# Reading a nanobody interface on a DUF1508 protein

A phenylalanine projects from a helix of the target, a DUF1508 domain-containing protein from Methylobacterium. This helix, a nearby strand and a loop form most of the site for our nanobody binder.

Target sequence: MEFRVEQEQPGQWGWRLLGPRGVTLLRSDETYGSQVQASAAATAFARLVVQASRRMTAPAPVVVLP

Starting binder: QVQLQESGGGLVQAGGSLRLSCVASGRISSSNLMVWFRQAPGKERKFVAAIANEDTKSAESVKGRFTISRDNAKNTVHLQMNSLKPEDTAVYYCHSLNLLTYARYWGKGTQVTVSS

Structure prediction before any mutation:
């Protein structure tokens, strides 16, 4: 799994959680004004997923920036 | 296989509160990320809040107003919605993502309508 931070339009950033074959599992519901804000939001959500993944010994997600 | 059923939706005045419940028919484990989404008419389905184990995350638009929780003994996830606004009007969906298998299940949704 990976979090992908993407610019949807100029000044509108978001994130998606991707599965192993690039399937979108979740995405942000809001756009953010900067890559830094979107990355911070994705990182905060990634902590939630990492904690759950540790209990399963599953690979932790990574955050991918453009 | 997991089946999800939402309840607790309805009509409420702005400023009011509702508590949504999502009951799973199959066992939900710590491997399950449980998520509430909502979909307003003519809009895409949007993230509201998620819970994995004891950790939670909510969308900025509902932060401080909505609280996700779960009762493992009852195999149930709740969404406490306070200070409701007309823009919260939507069908609310419960979603389960198994982080090991990537299995995903959706509930049928429950309508929430907030009037001014």
């Amino acid at each position: 799994m990976e979090f992908r931070v993407e610019q949807e339009q100029p000044g509108q950033w978001g994130w998606r959680l991707l599965g192993p074959r690039g399937v979108t599992l979740l995405r942000s519901d809001e756009t953010y004004g900067s890559q830094v804000q979107a990355s911070a939001a994705a990182t905060a959500f990634a902590r939630l997923v990492v904690q759950a993944s540790r209990r399963m010994t599953a690979p932790a997600p990574v955050v991918v920036l453009p | 296989q997991v089946q999800l059923q939402e309840s607790g939706g309805g009509l409420v005045q702005a400023g009011g509160s509702l508590r949504l419940s999502c009951v799973a028919s199959g066992r939900i484990s710590s491997s399950n990320l449980m998520v509430w989404f909502r979909q307003a008419p003519g809009k895409e389905r949007k993230f509201v809040a998620a819970i994995a184990n004891e950790d939670t995350k909510s969308a900025e638009s509902v932060k401080g107003r909505f609280t996700i929780s779960r009762d493992n003994a009852k195999n149930t996830v709740h969404l406490q919605m306070n200070s409701l606004k007309p823009e919260d009007t939507a069908v609310y969906y419960c979603h389960s993502l198994n982080l090991l298998t990537y299995a995903r299940y959706w509930g049928k949704g429950t309508q929430v309508t907030v009037s001014s």

All structures and binding effects here are computed, not measured, and may be mistaken. Numbering runs sequentially along each chain, without an antibody scheme. Each design modifies the template, meaning the best binder so far.

## CDR1 and CDR2 along the helix

What does S31G/A59T do, when Ser31 rests against target Met56 and Ala59 grazes target Asp29 and Glu30? The ranking hardly moves, so the template stays. Both new residues make only glancing contacts, which may explain the indifference.

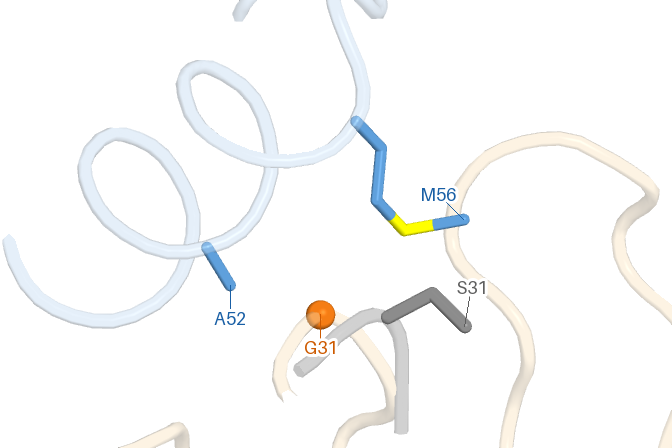
S31G beside target Ala52 and Met56, with the old side chain gray, the new orange and the target blue. Only one of the repeated predictions is pictured each time, with dashes for its possible hydrogen bonds; the text follows the consensus of the predictions, so the two can differ.

Binder Ala52 meets target Leu48, while Ser58 has no steady partner. How does A52L/S58Y fare? It ranks worse. No reliable pose emerges to show which replacement is responsible.

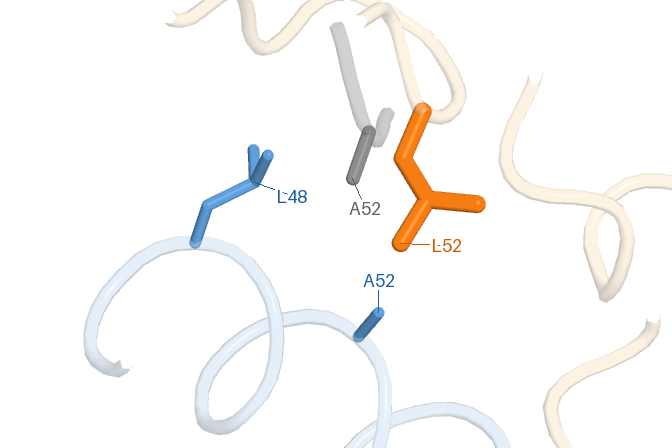
A52L with target Leu48 and Ala52.

What about D55E/K57Y, where Asp55 touches target Gln51 and Lys57 lies against target Phe45? The pair is predicted to strengthen binding and becomes the template. Glu55 adds a salt bridge to target Arg47, and Tyr57 covers target Ala44, Phe45 and Leu48. The acid's longer reach and the ring's broad nonpolar face may both help.

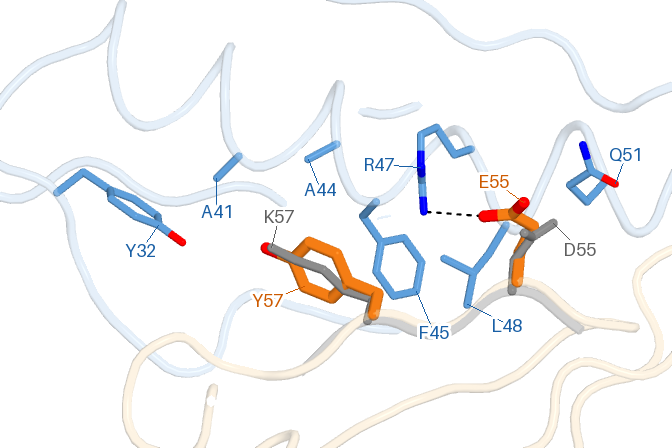
D55E/K57Y among target Ala44, Phe45, Arg47, Leu48 and Gln51.

## The nonpolar surface and its borders

Leu99 in CDR3 nestles among target Met1, Val49 and Ala52. What follows from L99R? Computed binding goes down. Arginine keeps Met1 and hydrogen-bonds to the backbone of target Leu48, while binder Ser61 gains a bond to target Asp29. These apparently fail to repay the lost nonpolar packing.

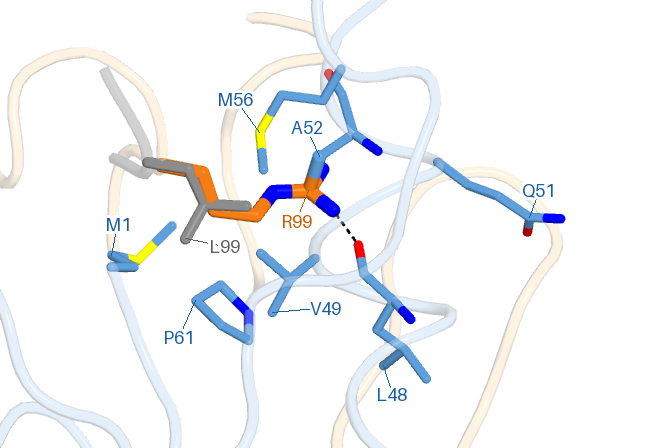
L99R near target Met1, Leu48, Val49 and Ala52.

Suppose A50W/L99Y puts rings in place of that leucine and of Ala50, which touches target Phe45. What happens? The design ranks far worse and cannot be placed confidently. Crowding is plausible at either position.

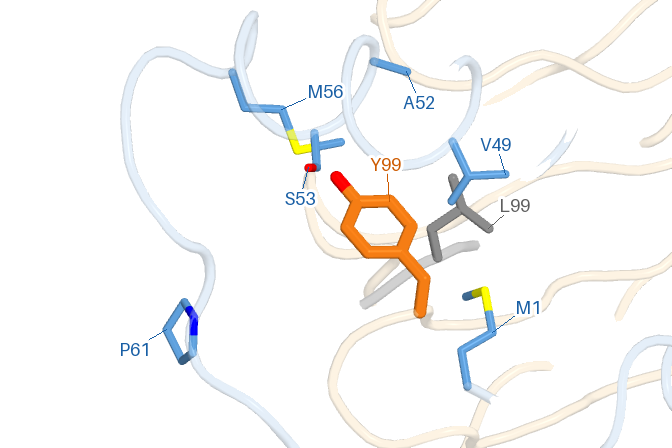
L99Y near target Met1, Val49, Ala52 and Met56.

How does A52L behave alone, with binder Ala52 now against target Leu48 and Ala52? It is predicted to be damaging. Leucine also reaches target Val49, but binder Leu33 and Tyr57 lose target Leu48, and the Glu55 salt bridge breaks. The extra bulk seems to displace its neighbors.

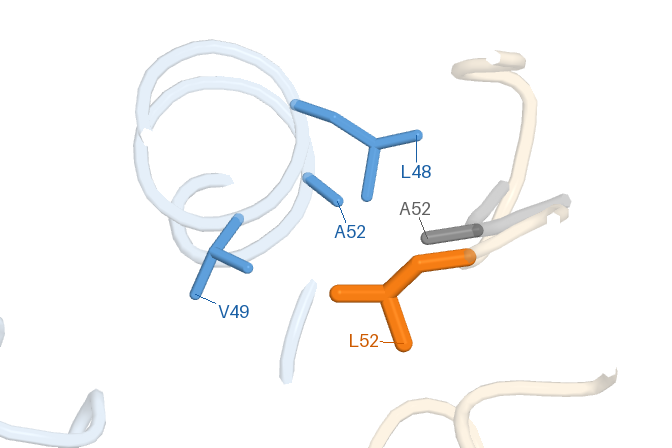
A52L against target Leu48, Val49 and Ala52.

Asn53 bonds to the backbone of target Gln51, and Tyr102 lies across target Met1, Pro20 and Leu25. Where does N53W/Y102S rank? About level with the template, which is kept. Trp53 leans on target Gln51 and Arg55, while Ser102 only brushes Leu25, so a gain may offset a loss.

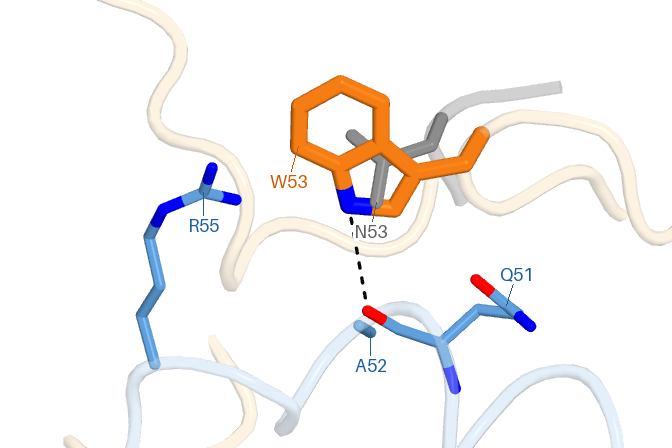
N53W beside target Gln51, Ala52 and Arg55.

And S30Y/R104L, given that Ser30 skims target Ala52, while Arg104 contacts target Leu25 and bonds to the backbone of target Thr24? Computed binding falls sharply, leaving no dependable pose. Leucine's side chain cannot make that hydrogen bond, though the new tyrosine could also be responsible.

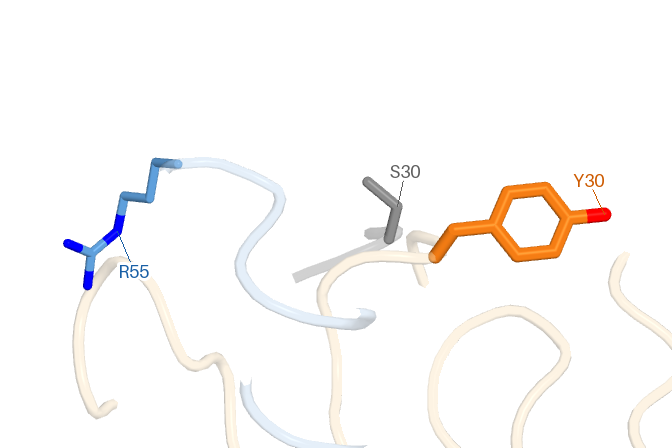
S30Y with target Arg55.

What if A52P puts proline where the binder's alanine meets target Leu48 and Ala52? This is predicted to weaken binding. Proline touches target Leu48 and Val49. Despite gains elsewhere, binder Leu33 loses target Leu48, binder Phe47 loses target Phe45, and the Glu55 salt bridge disappears. As with leucine, the surrounding fit seems to suffer.

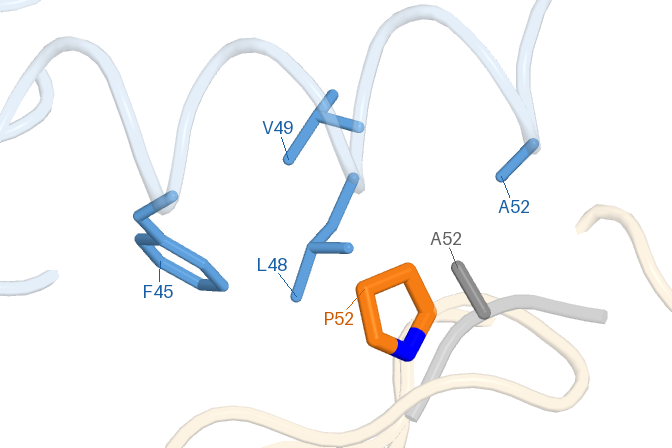
A52P among target Phe45, Leu48, Val49 and Ala52.

Ala50 sits against target Phe45, and Ala59 just reaches target Asp29. What does A50W/A59H bring? A design far less likely to bind, by the model, and of uncertain placement. Both designs containing Trp50 fare badly, suggesting limited room, although neither isolates it.

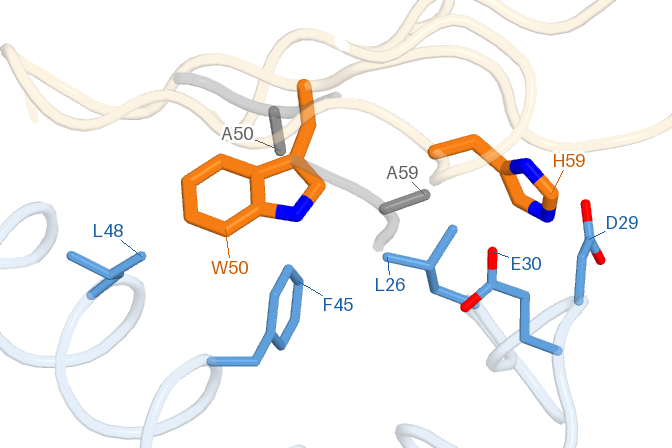
A50W/A59H near target Leu26, Asp29, Glu30, Phe45 and Leu48.

How does Y57I compare, exchanging the ring over target Ala44, Phe45 and Leu48 for a branched chain? It ranks worse. Isoleucine touches the same residues, but the Glu55 salt bridge and packing by binder Leu33 and, in part, Tyr102 are lost. Shape seems to matter beyond nonpolar character.

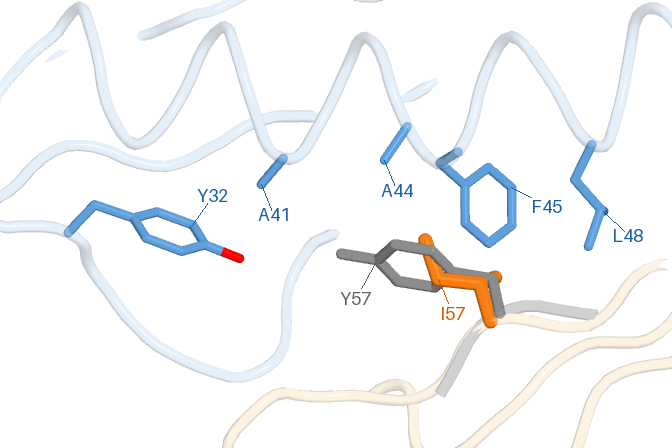
Y57I over target Ala44, Phe45 and Leu48.

Y57H/L97T changes that same tyrosine together with Leu97, which contacts target Leu25. Which way does computed binding go? Down, with no trustworthy structure to inspect. Both new side chains are smaller and more polar, perhaps a poor match for these greasy surfaces.

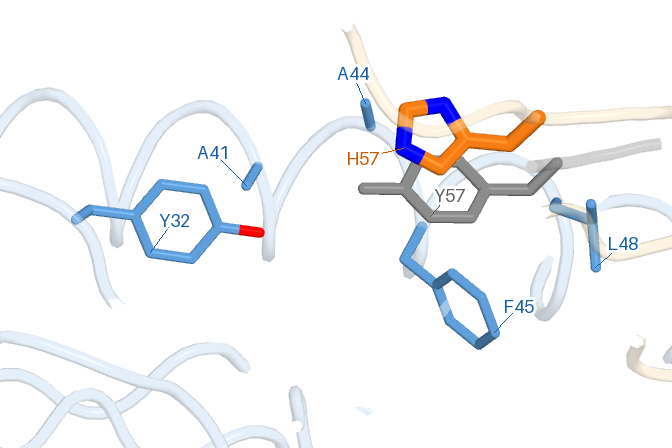
Y57H over target Ala44, Phe45 and Leu48.

## CDR3 and the polar rim

Leu100 has no lasting contact with the target. Does L100E matter? It is predicted to be advantageous and joins the template. Glu100 merely grazes target Ser53, while binder Tyr57 gains contact with target Trp15. These contacts explain little, though an acid may suit a region containing target Arg54 and Arg55.

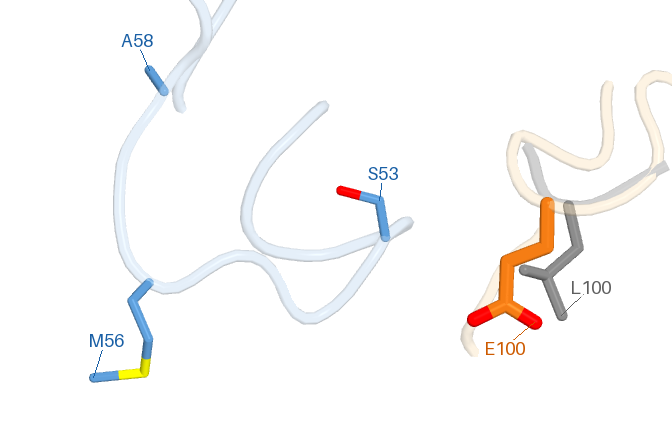
L100E near target Ser53, Met56 and Ala58.

What comes of Y102R/R104K, when Tyr102 covers target Met1, Pro20 and Leu25, and Arg104 shares that leucine? The pair is predicted to be severely damaging, and its pose is unresolved. Trading a ring for a charge on a nonpolar patch may be costly, but both designs lacking Arg104 fare poorly, so its loss may count too.

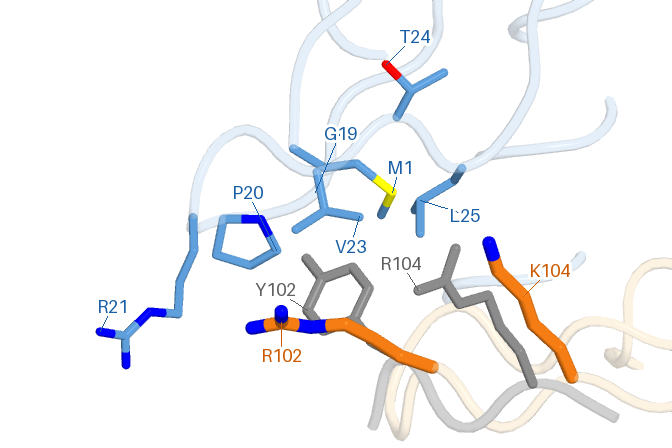
Y102R/R104K beside target Met1, Pro20, Thr24 and Leu25.

Asn53 now rests on target Gln51 and hydrogen-bonds to it. What is the effect of N53G? It is predicted to be tolerated, ranking about the same, and the template keeps asparagine. Glycine scarcely reaches Gln51, suggesting that this bond contributes little.

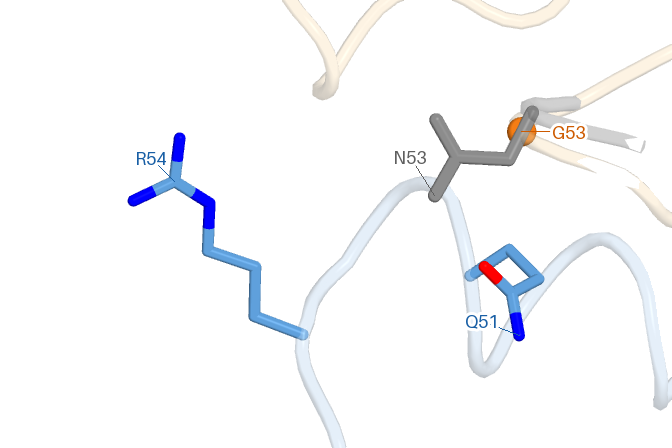
N53G with target Gln51 and Arg54.

Ser31 bonds to the backbone of target Ala52, and Ala59 lies against target Asp29. How does S31T/A59G do? It ranks better and is carried forward. Both new residues touch the target lightly, but binder Glu60 and Ser61 gain backbone hydrogen bonds to Asp29, and Glu60 meets target Tyr32. Glycine may let this stretch settle closer, although neither replacement is tested alone.

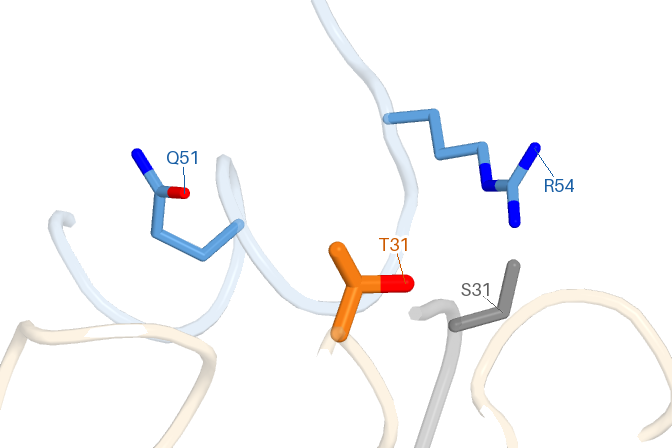
S31T near target Gln51 and Arg54, with the old binder overlaid on the new pose.

## CDR2 on the helix face

What does E55Q/Y57K do, with Glu55 against target Arg47, Leu48 and Gln51, and Tyr57 covering its helix patch while hydrogen-bonding to target Trp15? Computed binding drops steeply, and no convincing pose remains. The other losses of Tyr57 suggest that the ring matters, but removing the charge near Arg47 may contribute.

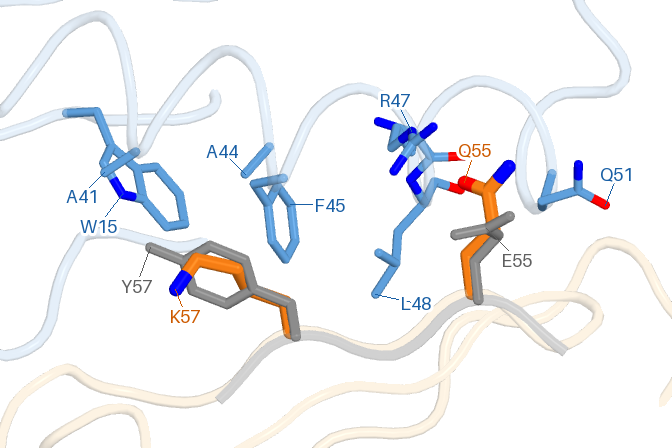
E55Q/Y57K overlaid on the earlier design's pose, with target Trp15, Phe45, Arg47, Leu48 and Gln51.

Ala50 now lightly touches target Phe45 and Leu48, and Ile51 skims the latter. How does A50P/I51M rank? Far worse. Pro50 presses more closely on both residues and Met51 remains marginal, while binder Val35 loses target Leu26 and binder Asn53 loses target Gln51. Proline may distort the backbone or, like tryptophan, crowd the position, though methionine's share is unknown.

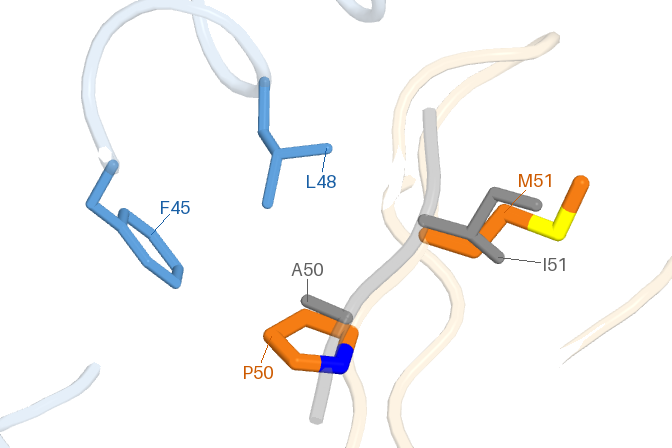
A50P/I51M beside target Phe45 and Leu48.

## The whole interface

The best design carries S31T/D55E/K57Y/A59G/L100E. It ranks far better than the start, and its interface is predicted with moderate confidence.

Final binder: QVQLQESGGGLVQAGGSLRLSCVASGRISSTNLMVWFRQAPGKERKFVAAIANEETYSGESVKGRFTISRDNAKNTVHLQMNSLKPEDTAVYYCHSLNLETYARYWGKGTQVTVSS

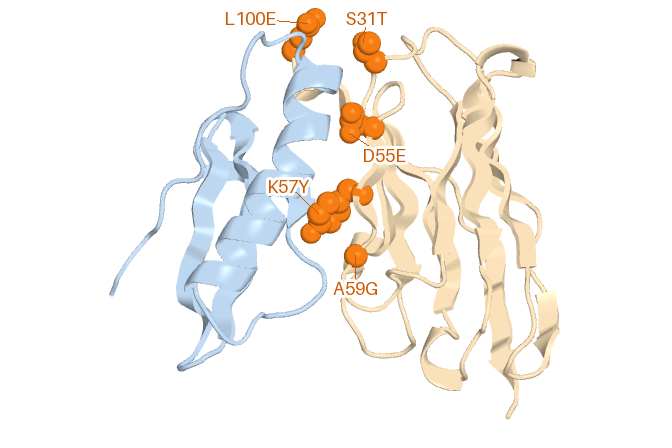
The final complex, with the target pale blue, the binder pale orange and side chains that differ from the start as orange spheres.

The predictions favor a closely fitted nonpolar center. Binder Tyr57 covers the helix around target Phase45 and Leu48, supported by binder Leu33 and Phe47, while alanine suits binder positions 50 and 52. Binder Val35, Phe37 and Leu97 meet the target's strand leucines, and Leu99 fills the patch by target Met1 and Val49. Binder Tyr102 and Arg104 seem worth keeping beside target Leu25, though they are changed only in pairs.

At the rim, the predictions favor binder Glu55 near target Arg47 and binder Glu100, which forms a salt bridge with target Arg54 in the final model. They also favor Thr31 with Gly59 in the binder, whose position 53 is permissive. They disfavor bulk or proline at binder positions 50 and 52, arginine at 99, and every tested alternative to tyrosine at 57.